The binder covered a broad surface of a predicted hydrolase or acyltransferase from Hahella, a member of the alpha/beta hydrolase superfamily. This surface ran from a largely nonpolar helical face, bordered by arginines, to a pocket among the neighbouring loops and helices. The 77-residue minibinder laid two helices across it and extended a tail into the pocket. All structures were predicted, and every verdict on binding was computed from the modelled interface rather than measured.

Target sequence: MSANIPLVVAPSKPLREPQVPFALKAMRWAIRAYARISSQGAGRMLNRLWFTPQRYGVGSRFDALLDKADAFMNLKVGALTIPVYSWGSGPVVLCAHGWSGSGVQFGAMVAPLVEKGYRVVAFDAPGHGRAQGVRTNVLQMRDAILAVAAQTLGVHAVVAHSLGSIAAAMAVREGLLTNKVIMLAPPADMQVVLDVFQQRLQVPDAVMLAHCKLMEQEFGDDIWDRLSLMKNVPLIQAEGMIVSDINDAEVPAAYGEALALKWRGSRFLQTAGLGHYRVLRDESVIEEVVKFINRLPD

Starting binder: MKFDFDFFNDDEFEKILEEQDKEDKEENKKFGHKPSKLEKAIDRAFFRLLLRLYYYLSKLSDDDFDDDDDDYYVLKF

A model of the two together, with the target as the first chain:
């Protein structure tokens, strides 16, 4: 049975009305227009986007963090090369970003963890950040986690965000040894991601069906089960922590709560007012994550 | 705000299109699909438009970690 951490309430931030850029409206129109000609054609187009992350964290404002890295390497993952950054020394805390994210998203955790004597390792998965590749998938994100871990003498903790949580769980199931796994804003399964994708682009149901069939043709009918955190977390031996924000517009907090119930002995931290991304930077959340990482095994 | 529809370098955009064409050829070969010239032209035109709009969104929201659930990303998870 999971132990609940008391609700951490960030200073209230008013819910922001979504701004819909003209470009996004144009994309919605283009998908619907193509769907009138062919749902299969629109499905292929959607499927191509699905595997094409938008890059994040490549601007100069992150240079200070990356320039302070104590170590850097270019690591080959399959045919692609990815950057791996590390700060500090000691037991390894491996950070795994989500879709269209990058390793710099963990920047606010670096100093607090290094001050506690940990080595923080972050990387950009294929197709993300400053890594090689244009197209990727969550299985390649898992492969990157395994490859980065193999460059260490062992991993004490994995800190994963959102879709990176799915990749991290798969890595652990496939042999990554770690004492602790922390999941920030994890989706319970890929249906959460599909729903957001459909809503964001206002995709007709027939087009979504065509996209999902292409996924099954490429990866097998069992792909949705293989990517399910609900099915994977009961099989993880590491101590677990889950952080979910009530106001997360991408991943409803109920999914994190459901995962915690399936993850024997895990800790569940619920927050408010942070949303999907500020859970990575909030001082109170970071303090609780660091406490969990630094806590001796029961 | 300036709007610049050539917001990629030409090499990166063309690499994306080339990779997609290669994947389409492999998928069509694998499943025995032989699309007509018109079907290919329509598909390429829509995907080219969609891809330009997709990457344009990234330029509008570069490097901001502000957690207002970034409206300029199609899927950020």
């Amino acid at each position: 049975m999971s132990a609940n951490i008391p609700l951490v309430v960030a200073p209230s931030k008013p819910l922001r009305e979504p701004q819909v850029p003209f470009a996004l409206k144009a994309m919605r129109w283009a998908i619907r227009a193509y769907a009138r000609i062919s749902s299969q054609g629109a499905g292929r187009m959607l499927n191509r986007l699905w595997f094409t992350p938008q890059r994040y964290g490549v601007g100069s404002r992150f240079d200070a963090l990356l320039d302070k890295a104590d170590a850097f390497m270019n690591l080959k993952v399959g045919a692609l090369t990815i950057p791996v950054y590390s700060w500090g020394s000691g037991p390894v805390v491996l950070c795994a970003h989500g879709w269209s994210g990058s390793g710099v998203q963990f920047g606010a955790m670096v100093a607090p963890l290094v001050e506690k004597g940990y080595r923080v390792v972050a990387f950009d998965a294929p197709g993300h950040g400053r890594a090689q590749g244009v197209r990727t998938n969550v299985l390649q994100m898992r492969d990157a986690i395994l490859a980065v871990a193999a460059q260490t003498l062992g991993v004490h903790a994995v800190v994963a965000h959102s879709l990176g949580s799915i990749a991290a769980a798969m890595a652990v199931r496939e042999g990554l040894l770690t004492n602790k796994v922390i999941m920030l804003a994890p989706p319970a399964d890929m249906q959460v991601v599909l729903d957001v994708f459909q809503q964001r682009l206002q995709v007709p149901d027939a087009v979504m069906l065509a996209h999902c069939k292409l996924m099954e043709q490429e990866f097998g009918d069992d792909i949705w089960d293989r990517l399910s955190l609900m099915k994977n977390v009961p099989l993880i031996q590491a101590e677990g922590m889950i952080v979910s924000d009530i106001n997360d517009a991408e991943v409803p907090a109920a999914y994190g709560e459901a995962l915690a119930l399936k993850w024997r002995g895990s800790r569940f931290l619920q927050t408010a007012g942070l949303g999907h991304y500020r859970v990575l930077r909030d001082e109170s959340v970071i303090e609780e994550v660091v406490k969990f990482i630094n806590r001796l095994p029961d | 705000m300036k709007f610049d529809f050539d917001f990629f370098n030409d090499d990166e955009f063309e690499k994306i299109l080339e990779e997609q064409d290669k994947e389409d050829k492999e998928e069509n070969k694998k499943f025995g699909h032989k699309p007509s010239k018109l079907e290919k032209a329509i598909d390429r035109a829509f995907f080219r438009l969609l891809l330009r709009l997709y990457y344009y969104l990234s330029k509008l929201s570069d490097d901001d970690f502000d957690d207002d659930d970034d409206d300029y990303y199609v899927l950020k998870f």

The first design introduced D24Q into binder helix 1, where the aspartate formed a salt bridge with target R48. Computed binding went up, and the substitution was carried forward. The glutamine lay against R48 and hydrogen-bonded to target R135, while binder Q20 exchanged its bond to R135 for bonds to target R48 and T52. A neutral amide may have allowed a better arrangement of this polar network, outweighing the lost salt bridge.

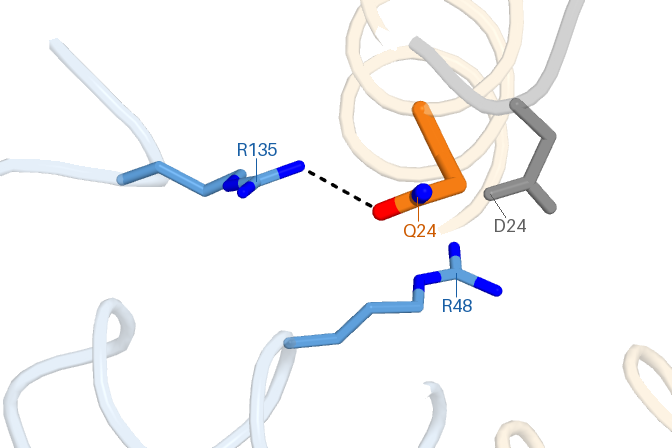
D24Q beside target R48 and R135, with the old side chain gray, the new one orange and target residues blue. Dashes in these pictures mark polar contacts in a single prediction; the discussion ignores those that don't recur across predictions.

F77W altered the binder's terminal residue, whose ring sat in the pocket among target V192, V193, V196, E250 and V251. The calculation showed no preference over the best design so far. Tryptophan retained backbone hydrogen bonds to target W99 and S162, lost the one to L163, and rested against V193 and F197. The larger ring apparently traded some contacts for others.

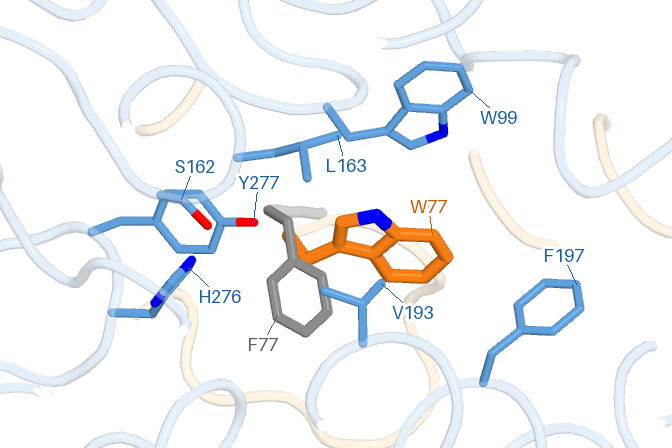
F77W among target residues including W99, S162, V193 and F197.

In helix 2, E39R+F46W replaced a glutamate paired with target R44 and a phenylalanine lying on target A30, A33, Y34 and I37. Expected affinity stayed about level. The new arginine put a positive charge near R44, and the tryptophan reached target W29 instead of I37. Repulsion and packing may have cancelled, or neither may have mattered much.

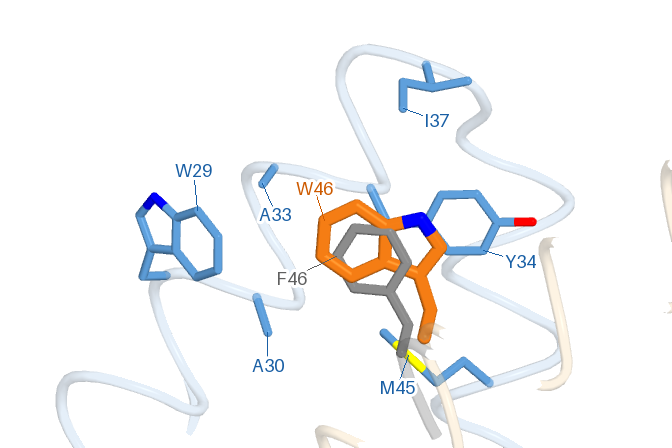
F46W with target W29, A30, A33, Y34, I37 and M45.

D62A removed a loop carboxylate that only grazed target R55. It was predicted neither to stabilize nor to destabilize the complex. Alanine found no lasting partner, suggesting that this side chain contributed little.

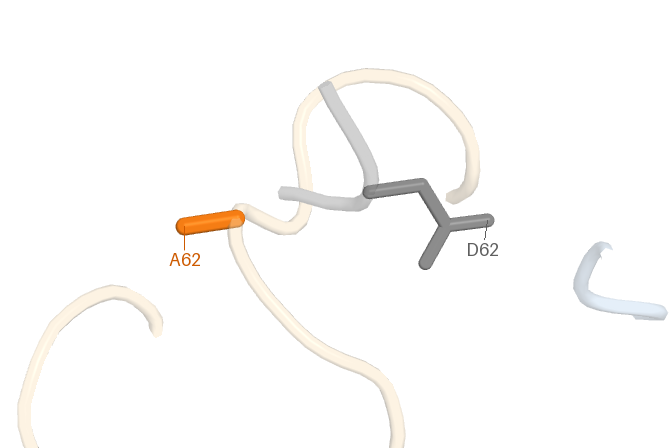
D62A, with the old binder laid onto the new pose and no target residue close enough to draw.

F7M changed a binder loop residue in marginal contact with target V58. Computed binding was essentially unchanged. Methionine made no consistent contact, and the ring had probably offered little to lose.

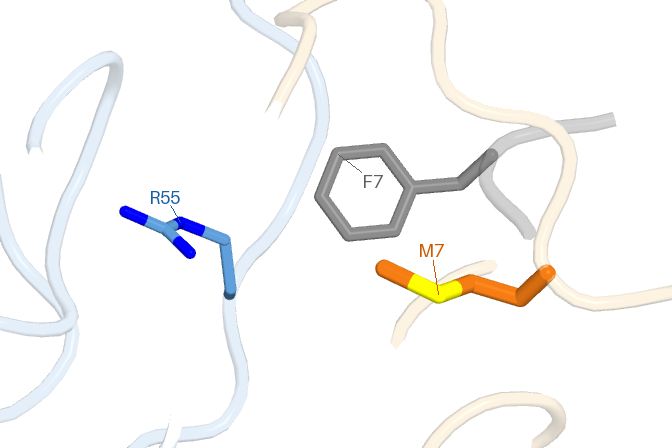
F7M near target R55, with the old binder superimposed on the new pose.

I16Q+F47Y involved both helices: the isoleucine had rested on target V134, and the phenylalanine on target M45 and R48. The pair was disfavored by the calculation. Glutamine scarcely reached V134, and binder Q20 lost its hydrogen bond to that residue's backbone, whereas tyrosine kept both partners. Lost nonpolar packing at position 16 was a plausible cause, although a cost from the added hydroxyl could not be excluded.

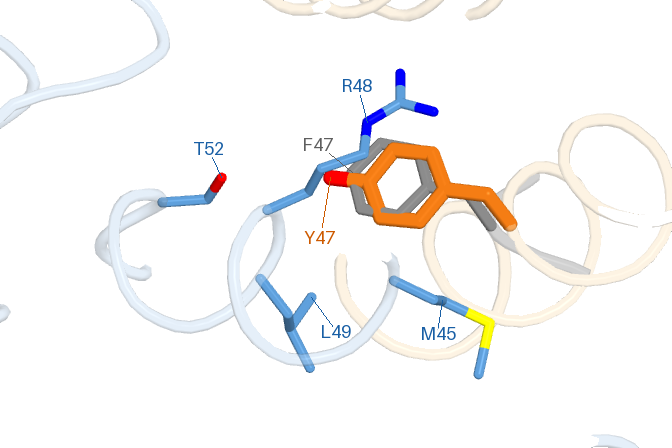
F47Y beside target M45, R48, L49 and T52.

E23L+K30R changed two residues of helix 1, a glutamate lying against target R135 and a lysine with no regular partner. This design was predicted to stabilize the complex and became the best design so far, adding both substitutions to D24Q. Leucine remained against R135 and the arginine formed a salt bridge with target E218, although binder D43 lost its bridge to target R44. Leucine may have suited the aliphatic stem of R135, and arginine's reach may have enabled the new pairing, but their contributions were not separated.

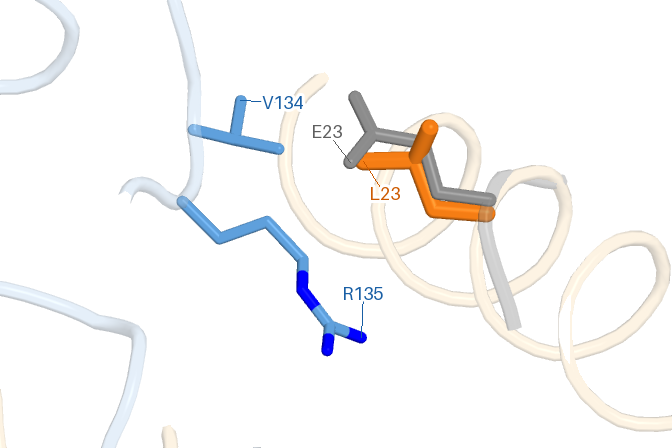
E23L next to target V134 and R135.

F3V shortened a side chain near the binder's amino terminus that had only brushed target R55. The calculation rated it on a par with the best design so far. Valine met target R130 instead, a contact seemingly too peripheral to matter.

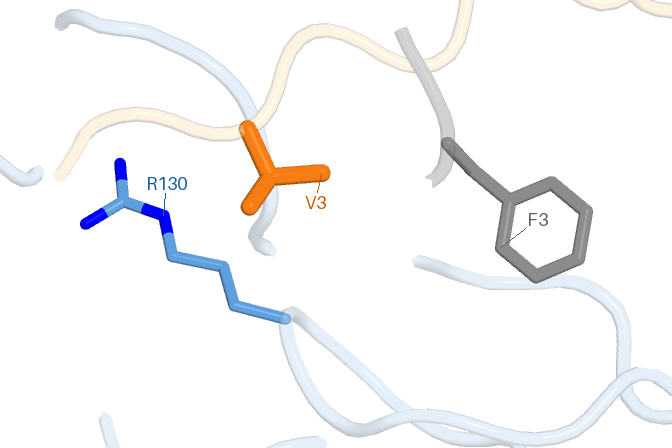
F3V near target R130, with the old binder laid onto the new pose.

L53Y replaced a helix 2 leucine seated on target A23, A26 and M27. No appreciable change in affinity was expected. Tyrosine kept those neighbours and added target F22, while some tail contacts disappeared. This part of the face evidently had room for a ring without needing one.

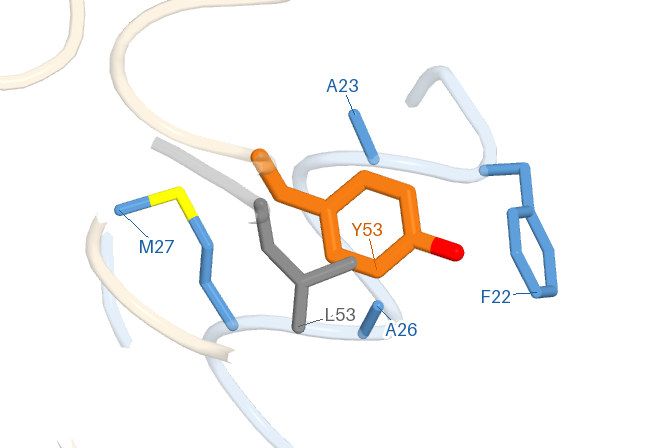
L53Y with target F22, A23, A26 and M27.

Q24N shortened the glutamine introduced earlier, which lay against target R48. Computed binding held steady, and glutamine was retained. Asparagine hydrogen-bonded to target R48 and R135, while binder D21 lost its salt bridge to R48. Since asparagine is about the size of aspartate, the earlier gain may have owed more to replacing the charge with an amide than to length.

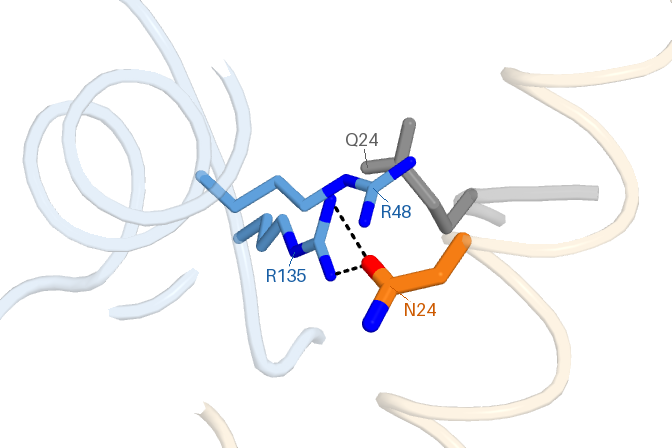
Q24N beside target R48 and R135.

L50V+F77I trimmed a leucine touching target M27, I31, M45 and L49, together with the phenylalanine in the pocket. The predicted stability of the complex was much the same. Valine kept only M45 and L49; isoleucine packed against just target V193 and V251, but preserved the backbone hydrogen bonds to target W99, S162 and L163. Those bonds and the remaining nonpolar contacts may have sufficed.

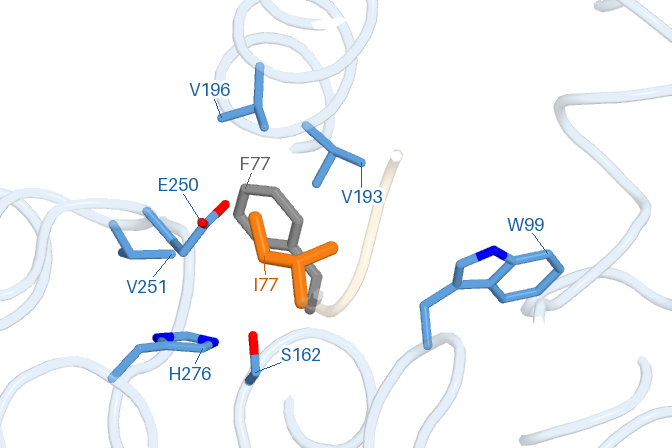
F77I with nearby target residues including W99, S162, V193 and V251.

F47G deleted the helix 2 side chain that lay across target M45 and R48. The substitution was expected to reduce affinity. Glycine hardly reached either residue, so the likely cost was lost packing, perhaps compounded by its poor helix propensity.

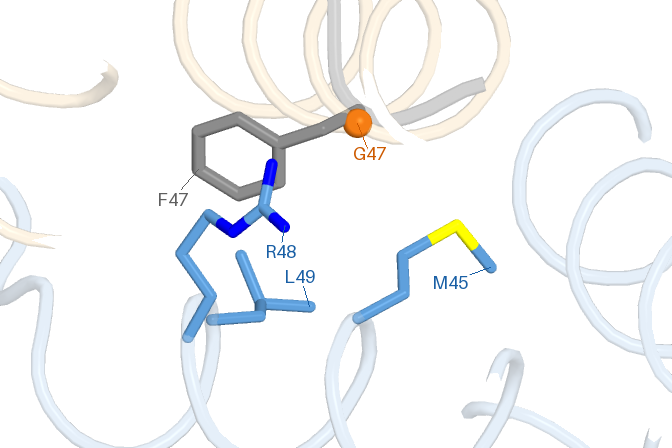
F47G facing target M45, R48 and L49.

D68W replaced a tail aspartate that formed a salt bridge with target R278. The calculation neither favored nor disfavored it. Tryptophan settled against target R16, and nearby tail residues lost some contacts. The loop may have been flexible enough to exchange one interaction for another.

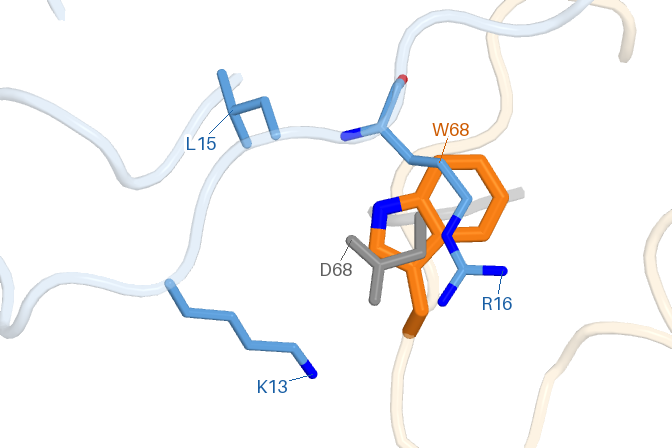
D68W near target K13, L15 and R16, with the old binder superimposed on the new pose.

F3V+F77I combined substitutions of two phenylalanines, one skimming target R55 and the other occupying the pocket. Computed binding remained close to that of the best design so far. Valine had no persistent partner this time, and isoleucine again kept the backbone hydrogen bonds while touching target V193 and V251. Neither position appeared to require an aromatic ring.

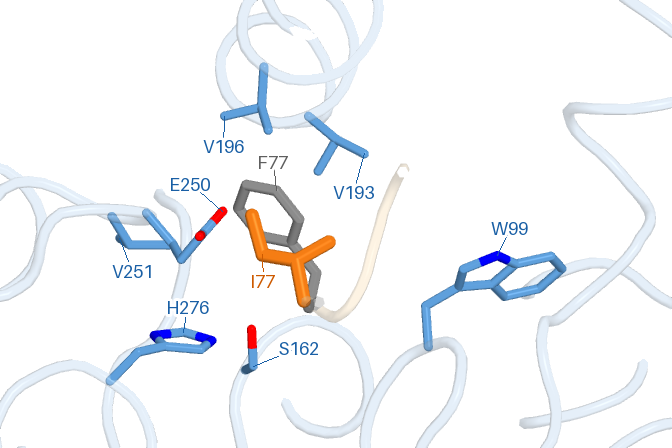
F77I among target W99, S162, V193, V196, E250, V251 and H276.

The best design overall carried E23L+D24Q+K30R, all in helix 1, and was strongly favored by the calculation over the starting binder.

Final binder: MKFDFDFFNDDEFEKILEEQDKLQKEENKRFGHKPSKLEKAIDRAFFRLLLRLYYYLSKLSDDDFDDDDDDYYVLKF

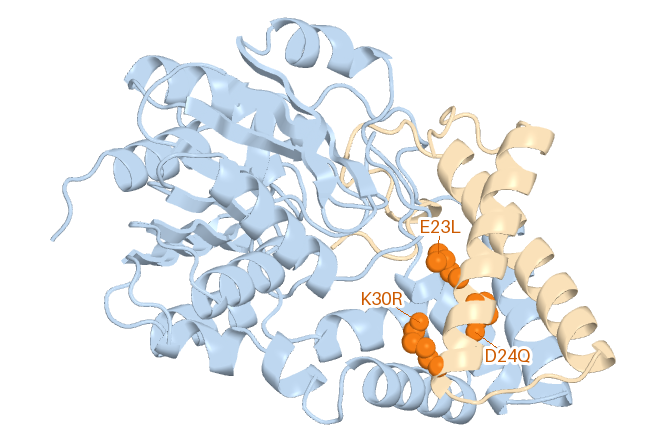
The final complex, with the target pale blue, the binder pale orange and the substituted side chains as orange spheres.

Taken together, the predictions favored a neutral amide at binder position 24, beside target R48 and R135, and the combination of leucine at 23 against R135 with arginine at 30 opposite target E218. An acidic side chain was thus not automatically the best partner for a target arginine. Binder F46, F47, L50, L53, Y54 and L57 covered the nonpolar face, while L75 and F77 occupied the pocket. Position 77 accepted phenylalanine, tryptophan or isoleucine, all hydrophobic and all keeping backbone bonds to target W99 and S162.

Larger side chains at binder positions 46, 53 and 77 brought no predicted gain in the designs tested, nor did loop substitutions at 3, 7, 62 and 68. The changes the calculations argued against were stripping the ring from position 47, over target M45 and R48, and making positions 16 and 47 more polar together.